Mutating a nanobody against a DCC1-like oxidoreductase

The target was a DCC1-like thiol-disulfide oxidoreductase family protein from an unclassified Pelagicoccus.

Target sequence: MRSRKTDVLPLERPLLVWDGDCDFCKRCVLLWRRLVKQNVDDCPYQECSMQLDSVSSEQFARRVYLLEPGGNHLGGASAVYRSLASTRLRFLDRLYSKSHTFAAISETVYAFVARHRSVFSELLGALLPKKA

Starting nanobody, numbered sequentially along the chain: QVQLQESGGGLVQAGGSLRLSCAASGSTSRFYYMGWYRQAPGKQRELVAHSYSSGDTDYADSVKGRFTISRDNAKNTVYLQMNSLKPEDTAVYYCNARQFLPGGRVAVYWGQGTQVTVSS

Predicted structure:
């Protein structure tokens, strides 16, 4: 006899939501996983977009999102830096929050890389596995 | 409505193998996390192995190299291949699955457990 045992809980850890159909994004996530290890979860938006119902599939395809415990979310470079806050790179998140200039440059660089992902995907292809 | 059913447990001699299965019913959505836990008498439940839908897996140190977790996403089923079994692997093995819900919530499901007994 089977019985149902269910708890409904808020997220325990931040969740990075990325584009599962994007080769560049996948390669970045593989490297990123080595940095954050078990402190941050990740999920392709194709499987978890319901976590951020205010964000469309088109928006997920353009940039990554980080959903924090408690419901706050971030997109773009801010999401990446916040996801690294439990690592040696936590200064990036702090600098983003304290310097408007650093934040603007970061988002501009992020947007540039995201726009040219096919070029950057080729540059990373020889160095990183495409799939986990 | 979601139910997890473990199967594949039993009695086996030390050095033997078993393959546990956990099938989820009552949902068409994928689980972002499926894992195996075990609890020996008088001990706390401990993680054995888990698998995220992203492909990330991890194992308890005591089972690395002997156990392998795998998934069949089409069937919402997770497997645990248990090789080179030792008497200390004797426990009730529980399936755990986690599913995203709207509004930043997760549902956590547990199975009823399947007994694994390894005799020397």
């Amino acid at each position: 006899m089977r019985s149902r045992k269910t708890d409904v809980l808020p997220l325990e850890r931040p969740l990075l939501v990325w584009d599962g159909d994007c080769d560049f994004c996948k390669r970045c996530v593989l490297l990123w996983r080595r940095l954050v290890k078990q402190n941050v979860d990740d999920c392709p938006y194709q499987e978890c977009s319901m976590q951020l119902d205010s964000v469309s599939s088109e928006q997920f395809a353009r940039r990554v999102y980080l959903l924090e415990p408690g419901g706050n979310h971030l997109g773009g470079a801010s999401a990446v830096y916040r996801s690294l806050a439990s690592t040696r790179l936590r200064f990036l998140d702090r600098l983003y929050s304290k310097s408007h200039t650093f934040a603007a440059i970061s988002e501009t660089v992020y947007a540039f890389v995201a726009r040219h992902r096919s070029v950057f995907s080729e540059l990373l292809g020889a160095l990183l596995p495409k799939k986990a | 409505q979601v139910q997890l059913q473990e199967s594949g447990g039993g009695l086996v001699q030390a050095g033997g193998s078993l393959r546990l299965s956990c099938a989820a019913s009552g949902s068409t959505s994928r689980f972002y996390y499926m894992g195996w836990y075990r609890q020996a008498p008088g001990k706390q439940r401990e993680l054995v192995a888990h698998s995220y839908s992203s492909g990330d897996t991890d194992y308890a140190d005591s089972v690395k190299g002997r156990f392998t977790i795998s998934r069949d996403n089409a069937k919402n089923t997770v497997y645990l291949q248990m090789n080179s079994l030792k008497p200390e692997d004797t426990a009730v093995y529980y399936c755990n699955a986690r599913q995203f819900l709207p509004g930043g919530r997760v549902a956590v499901y547990w199975g009823q457990g399947t007994q694994v007994t390894v005799s020397s």

All structures and binding outcomes here are computed predictions, with no experiment behind them.

1. The first candidate put glutamate in place of Arg30 in CDR1 and histidine in place of Arg98 in CDR3. Predicted affinity decreased. Both mutations removed positive charge, but neither the starting nanobody nor the candidate settled into a reliable pose, so the loss could not be traced to a contact.

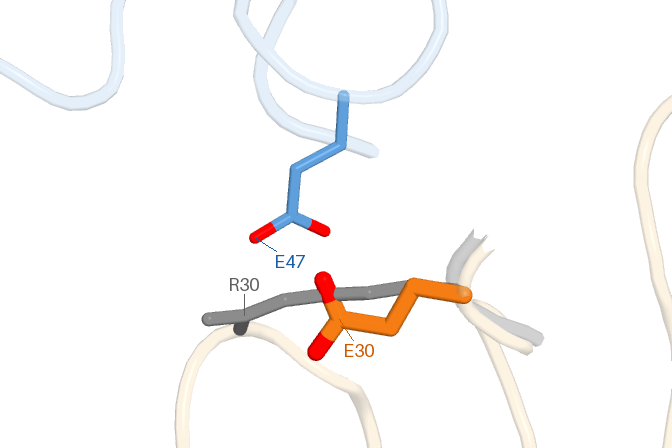
Glutamate in place of Arg30 near target Glu47, with the old side chain gray, the new one orange and target residues blue. Here and below, any dashes link polar atoms that lie close in one sampled model; the text counts only contacts that most of the models share.

2. Phenylalanine in place of Arg98, on its own, was predicted to impair binding. An aromatic ring replaced a flexible, charged side chain at the base of CDR3, but the placement on the target remained too uncertain to say why that hurt.

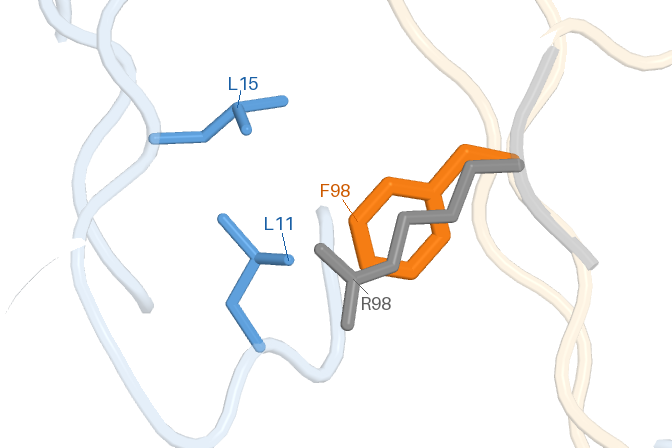
Phenylalanine in place of Arg98 near target Leu11 and Leu15, with the old binder superposed on the new pose.

3. Proline in place of Gly103 in CDR3 was expected to reduce affinity. Proline restricts a backbone that glycine leaves free, though there was still no dependable pose against which to test that explanation.

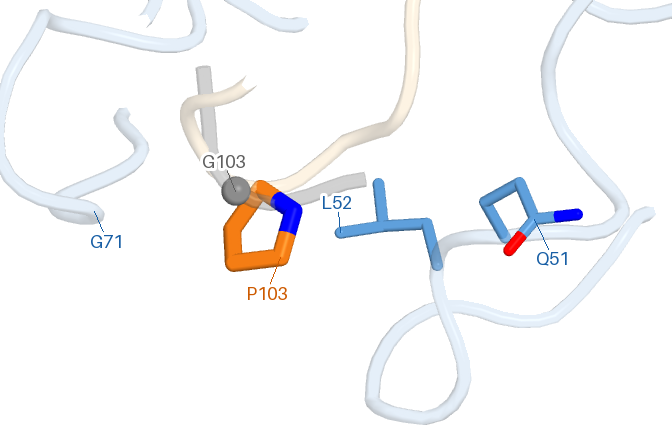
Proline in place of Gly103 near target Gln51, Leu52 and Gly71, with the old binder superposed on the new pose.

4. With tyrosine in place of Gly104 in CDR3, predicted affinity increased greatly, and this became the parent sequence. A well-defined complex appeared for the first time. Tyr104 packed against target Leu11, Leu52, Leu67, Gly71 and Asn72, and hydrogen-bonded to His73 and the backbone of Gly71. Its own backbone paired with that of target Leu11. A leucine-lined site with a polar rim suits a ring tipped with a hydroxyl, and filling it probably anchored the loop.

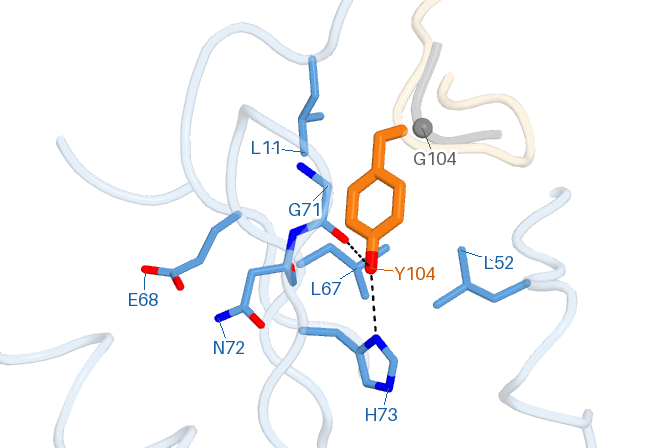
Tyrosine in place of Gly104 among target Leu11, Leu52, Leu67, Gly71, Asn72 and His73.

5. Glycine in place of Ser29 in CDR1, together with isoleucine in place of Phe100 in CDR3, was predicted to destabilize the complex severely. In the parent sequence, Ser29 hydrogen-bonded to target Ser49, while Phe100 lay against target Leu11, Leu15, Asp41, Cys43, Cys48 and Met50. The candidate had no reliable pose. A branched side chain may have fitted that largely nonpolar patch less well than a flat ring, although the serine was lost at the same time.

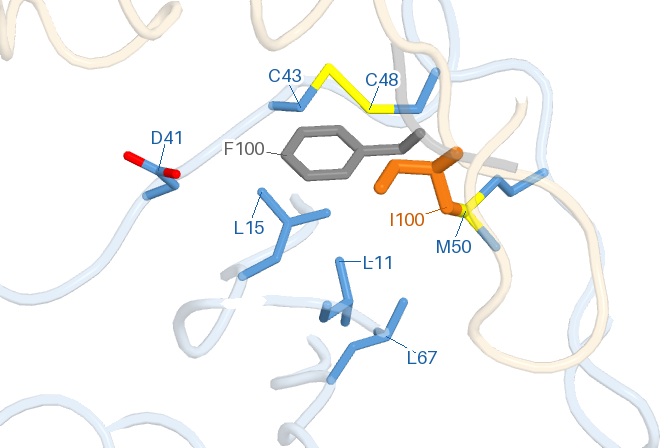
Isoleucine in place of Phe100 near target Leu11, Leu15, Asp41, Cys43, Cys48 and Met50.

6. Next came aspartate in place of Ser54 in CDR2 and serine in place of Gly103. Predicted affinity fell sharply, and the pose became uncertain. Ser54 had only grazed target Arg33 and Asp42, and Gly103 had been just as lightly engaged with target Gln51 and Leu52. Repulsion from Asp42 or a less flexible CDR3 might have contributed, but such faint contacts did not account for so large a loss.

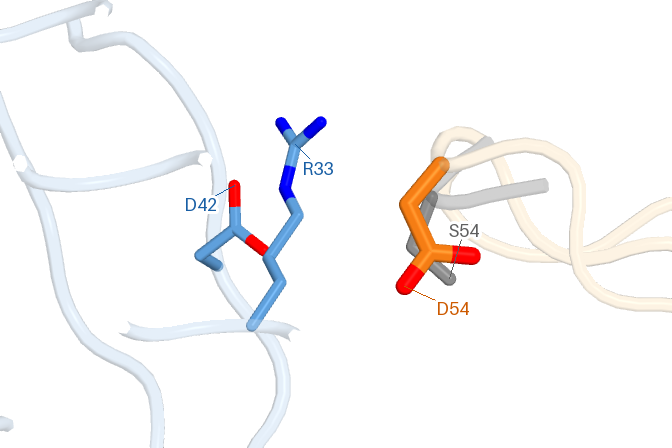
Aspartate in place of Ser54 near target Arg33 and Asp42, with the variant superposed on the earlier pose.

7. Lysine in place of Ser54 with isoleucine in place of Gly103 was predicted to impair binding. The lysine looked well accommodated: it formed a salt bridge with target Asp42, packed on Arg33 and hydrogen-bonded to the backbones of Lys37 and Val40. Ile103, however, only brushed target Met50 and Gln51, and the neighboring Tyr104 lost its hydrogen bond to target His73. A disturbance in CDR3 may have outweighed the new CDR2 contacts.

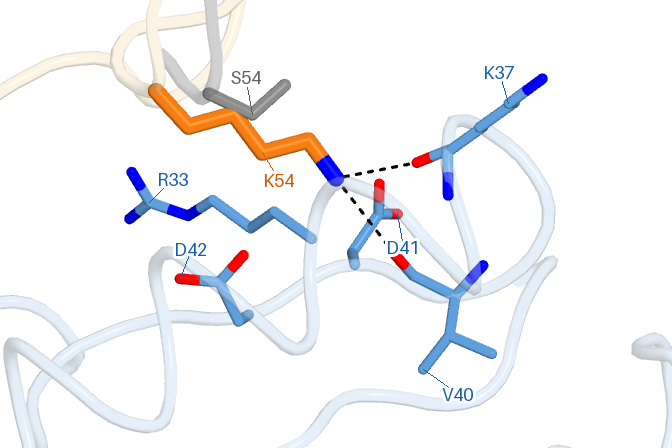
Lysine in place of Ser54 beside target Arg33, Lys37, Val40 and Asp42.

8. Histidine in place of Arg30 and lysine in place of Arg98 left predicted affinity about the same, and the parent sequence was retained. Lys98 preserved the arginine's salt bridge with target Glu12. His30 still packed on target Glu47, but without the salt bridge and backbone hydrogen bond that Arg30 had made, suggesting that those bonds were dispensable here.

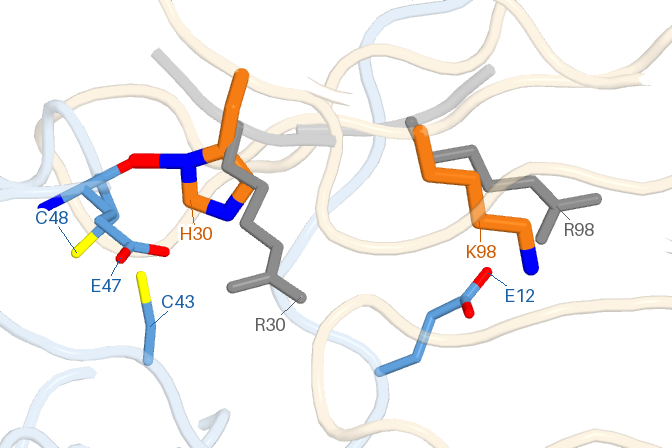
Histidine in place of Arg30 and lysine in place of Arg98, with target Glu12, Cys43, Glu47 and Cys48.

9. Tyrosine in place of Phe100, combined with valine in place of Tyr104, was expected to reduce affinity drastically. Both original rings had packed on target Leu11 and the residues around it, and with both altered no dependable pose remained. Valine could not reproduce the reach of Tyr104 to target His73, and the hydroxyl added at position 100 may have been hard to bury. Their separate costs were unresolved.

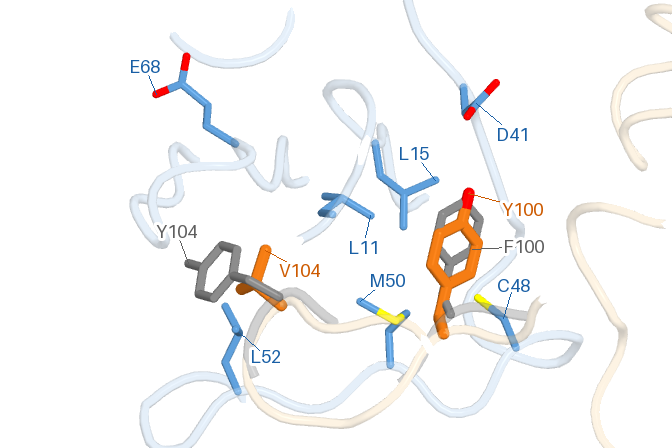
Tyrosine in place of Phe100 and valine in place of Tyr104, near target Leu11, Leu15, Asp41, Cys48 and Leu52.

10. Asparagine in place of His50 in CDR2 and leucine in place of Arg105 in CDR3 were together predicted to stabilize the complex, and both entered the parent sequence. Neither residue at position 50 made lasting contact with the target. Leu105 packed on target Val8 as the arginine had, plausibly offering a better match for that nonpolar side chain. Elsewhere, binder Tyr32 gained packing on target Asp41, while Phe100 lost touch with target Met50. The gain could not be assigned to either mutation alone.

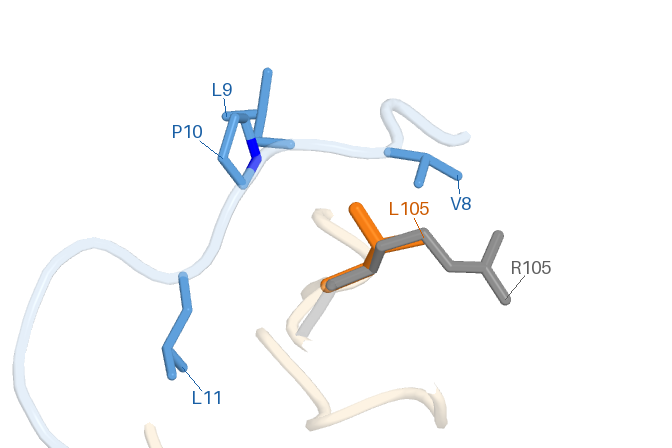
Leucine in place of Arg105 beside target Val8, Leu9, Pro10 and Leu11.

11. Histidine in place of Phe100 made little difference to predicted affinity and was not kept. The smaller ring still packed on target Leu15 and Asp41, but no longer on Leu11 or Cys43, and binder Arg30 came close to the like-charged target Arg33. That all this was tolerated suggested that a compact, flat ring mattered more at position 100 than hydrophobicity did.

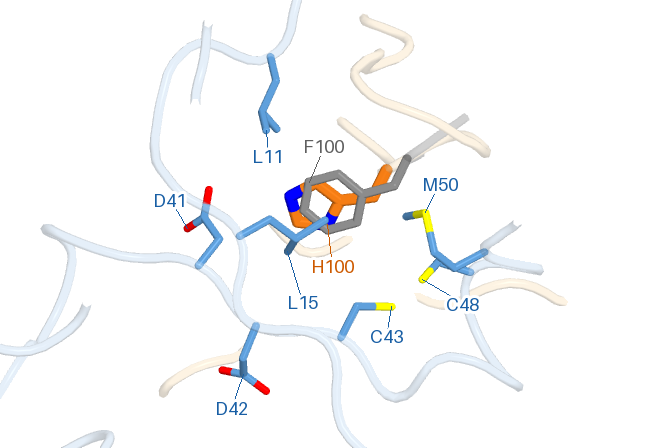
Histidine in place of Phe100 near target Leu11, Leu15, Asp41 and Cys43.

12. With histidine in place of Tyr104 and glutamine in place of Val108, both in CDR3, predicted binding was essentially unchanged, so the parent sequence stood. His104 kept the backbone pairing with target Leu11 and the packing on Leu11, Leu67 and Gly71. It hydrogen-bonded to the backbones of target Gly71 and Asn72, perhaps making up for losing Leu52 and His73. Gln108 retained the valine's backbone bond to target Asp7 and packing on Leu9, and added a hydrogen bond to Asp7. Binder Arg30 again approached target Arg33.

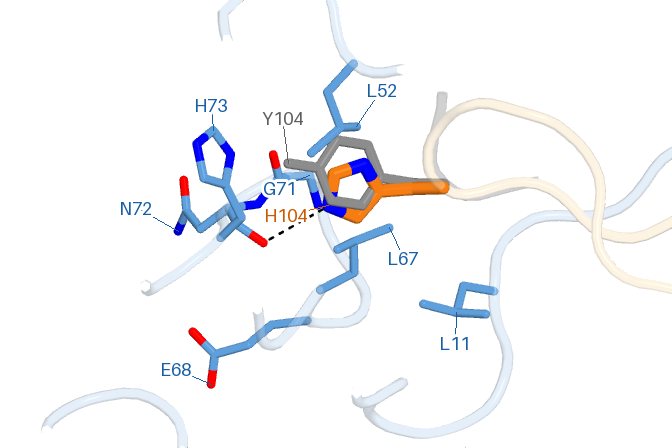
Histidine in place of Tyr104 among target Leu11, Leu52, Leu67, Gly71, Asn72 and His73.

13. Predicted affinity decreased with valine in place of Tyr104 and tyrosine in place of Leu105. Val104 maintained the backbone pairing with target Leu11 and still packed on Leu11, Leu67 and Gly71, but gave up Leu52, Asn72 and the hydrogen bonds to Gly71 and His73. Tyr105 packed on target Pro10 as well as Val8, and binder Trp110 gained a backbone bond to target Lys5. These additions apparently did not replace a polar ring at position 104.

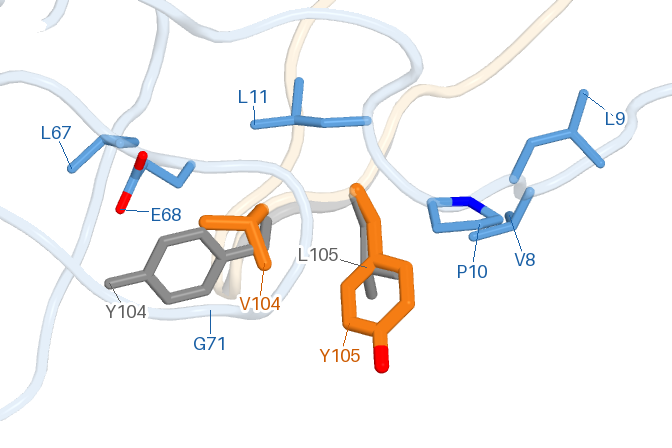
Valine in place of Tyr104 and tyrosine in place of Leu105, with target Val8, Pro10, Leu11, Leu67 and Gly71.

14. Leucine in place of Pro102 in CDR3 was predicted to destabilize the complex markedly. Leucine packed on target Ser49, Met50 and Gln51, which proline had only skimmed, and Phe100 gained a backbone bond to Ser49. But the nanobody shifted: its Tyr32 lost packing on target Asp41, and its Tyr52 lost both packing and a hydrogen bond with target Arg13. Proline's value probably lay in shaping the loop between Phe100 and Tyr104, which extra local contact could not make good.

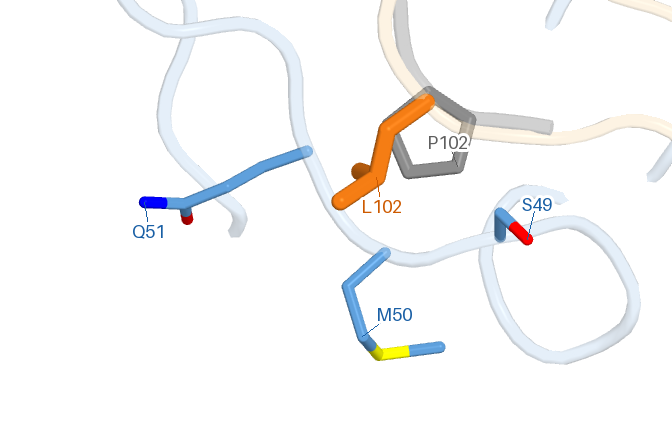
Leucine in place of Pro102 beside target Ser49, Met50 and Gln51.

15. Arginine in place of Ser29 with lysine in place of Ser54 was expected neither to enhance nor to reduce affinity, and was set aside. Ser29 had lightly touched target Glu47, whereas Arg29 found no steady partner. The pose shifted, and Lys54 moved from the serine's spot near target Arg33 to the fringe of Gly20 and Glu47, without the salt bridge seen in candidate 7. Binder Tyr32 traded target Asp41 for packing on Cys43 and hydrogen bonds to Arg33 and Asp42, while Tyr52 left target Arg13. The exchanges seemed to cancel.

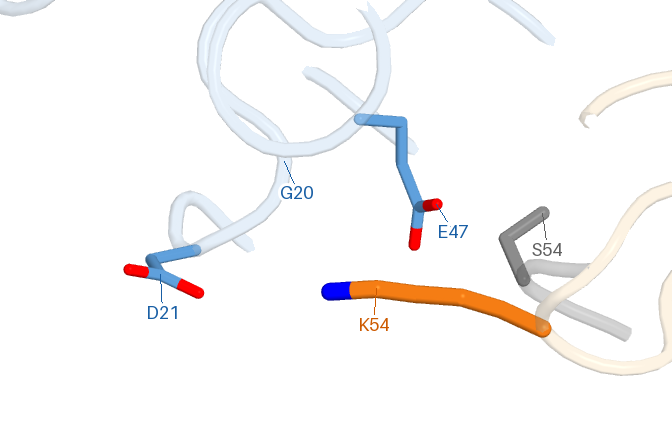
Lysine in place of Ser54 near target Gly20, Asp21 and Glu47, with the old binder superposed on the new pose.

16. Tryptophan in place of Ser54 and methionine in place of Tyr104 were predicted to impair binding. In a shifted pose, Trp54 packed on target Cys43, Pro44 and Glu47. Binder Ser53 hydrogen-bonded to target Glu47, Asp56 formed a salt bridge with target Arg33, and Phe100 regained target Met50, but Tyr32 and Tyr52 lost target Asp41 and Arg13, respectively. Met104 made backbone bonds to target Leu11 and Gln51 and packed much as valine had, again without the tyrosine's hydrogen bonds to Gly71 and His73. Nonpolar packing alone seemed insufficient there, although the tryptophan may have shared the blame.

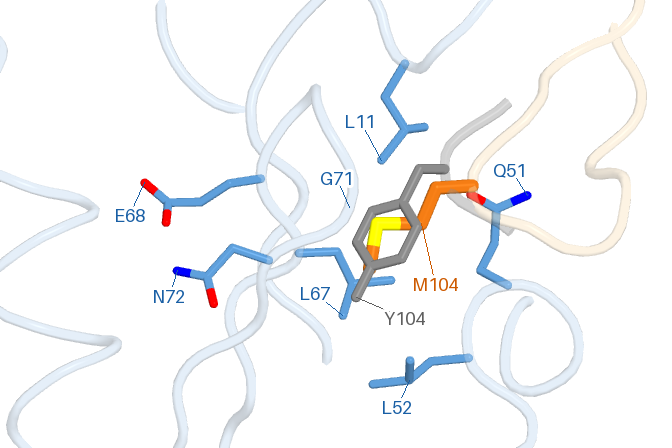
Methionine in place of Tyr104 among target Leu11, Gln51, Leu67 and Gly71.

17. Lysine in place of Asp58 in CDR2, with leucine in place of Phe100, brought a steep decrease in predicted affinity. No reliable pose survived. Asp58 had only grazed target Gln38, whereas Phe100 had packed on target Leu11, Leu15, Asp41 and Cys43. As with isoleucine, loss of the ring was the likelier cause, but the charge reversal could not be excluded.

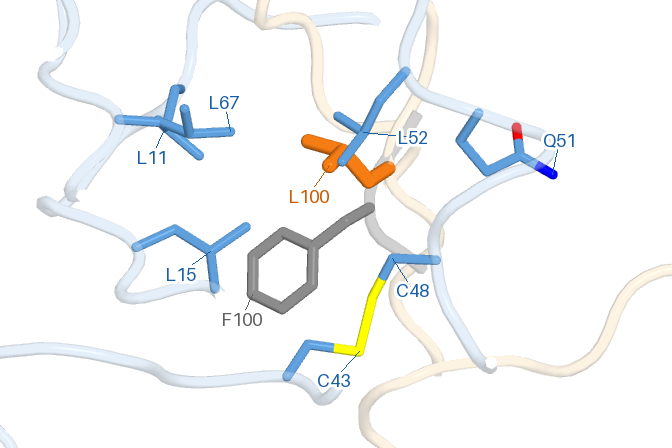
Leucine in place of Phe100 near target Leu11, Leu15, Cys43 and Cys48.

18. Glycine in place of Ser54 and threonine in place of Arg98 were expected to enhance affinity, and both were kept. Ser54 and Arg98 had been in only marginal contact with target Arg33 and Glu12, respectively, and neither replacement touched the target consistently. The pose shifted: binder Tyr32 left target Asp41 to pack on Asp42 and hydrogen-bond to Arg33 and Asp42, and Tyr52 left target Arg13. Smaller side chains may have let the loops settle better, but candidate 15 had made a similar rearrangement without benefit, so the contacts did not fully explain the gain.

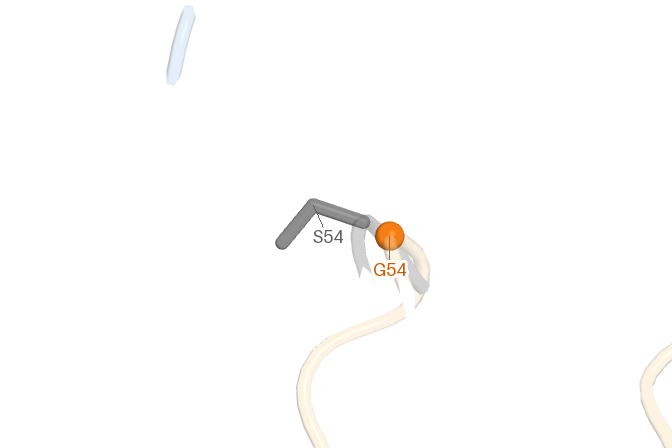
Glycine in place of Ser54, with the old binder superposed on the new pose and no target residue close enough to draw.

Candidate 18 was the best overall, with a confidently modelled interface and far better predicted binding than the starting nanobody. It carried Asn50, Gly54, Thr98, Tyr104 and Leu105.

Final sequence: QVQLQESGGGLVQAGGSLRLSCAASGSTSRFYYMGWYRQAPGKQRELVANSYSGGDTDYADSVKGRFTISRDNAKNTVYLQMNSLKPEDTAVYYCNATQFLPGYLVAVYWGQGTQVTVSS

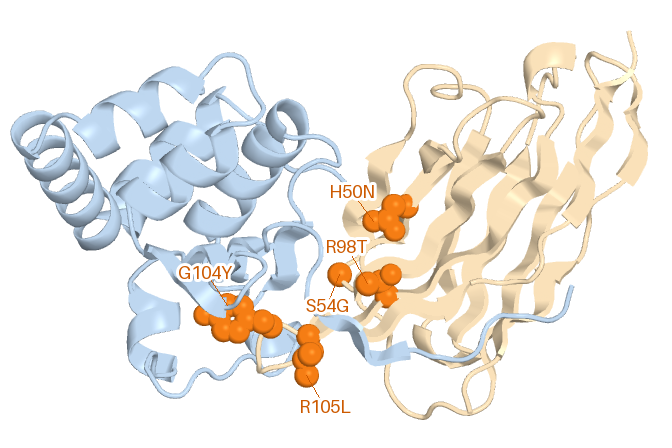
The final complex, with the target pale blue, the nanobody pale orange and the side chains that differ from the start shown as orange spheres.

For this target, the predictions favored an interface built around CDR3. Position 104 did best with a ring able to hydrogen-bond, tyrosine or apparently histidine, lying against target Leu11, Leu67 and Gly71. Position 100 favored phenylalanine, or tolerated histidine, beside target Leu15 and Asp41. Further along the final loop, Val106 and Val108 made backbone bonds to target Leu9 and Asp7, while Leu101 and Leu105 gave target Val8 nonpolar cover.

The other loops supplied mostly polar contacts. Binder Arg30 and Ser53 engaged target Glu47, Tyr32 hydrogen-bonded to target Arg33 and Asp42, Tyr33 did so to target Asp41, and Asp56 formed salt bridges with target Lys26 and Arg33. Small residues at positions 54 and 98 were favored as a pair.

The predictions argued against replacing Pro102 or Gly103, against aliphatic side chains at positions 100 and 104, and against tyrosine at 100, though most of that evidence came from paired mutations. They also gave little reward to extra contacts from larger side chains when those came with a disturbed CDR3.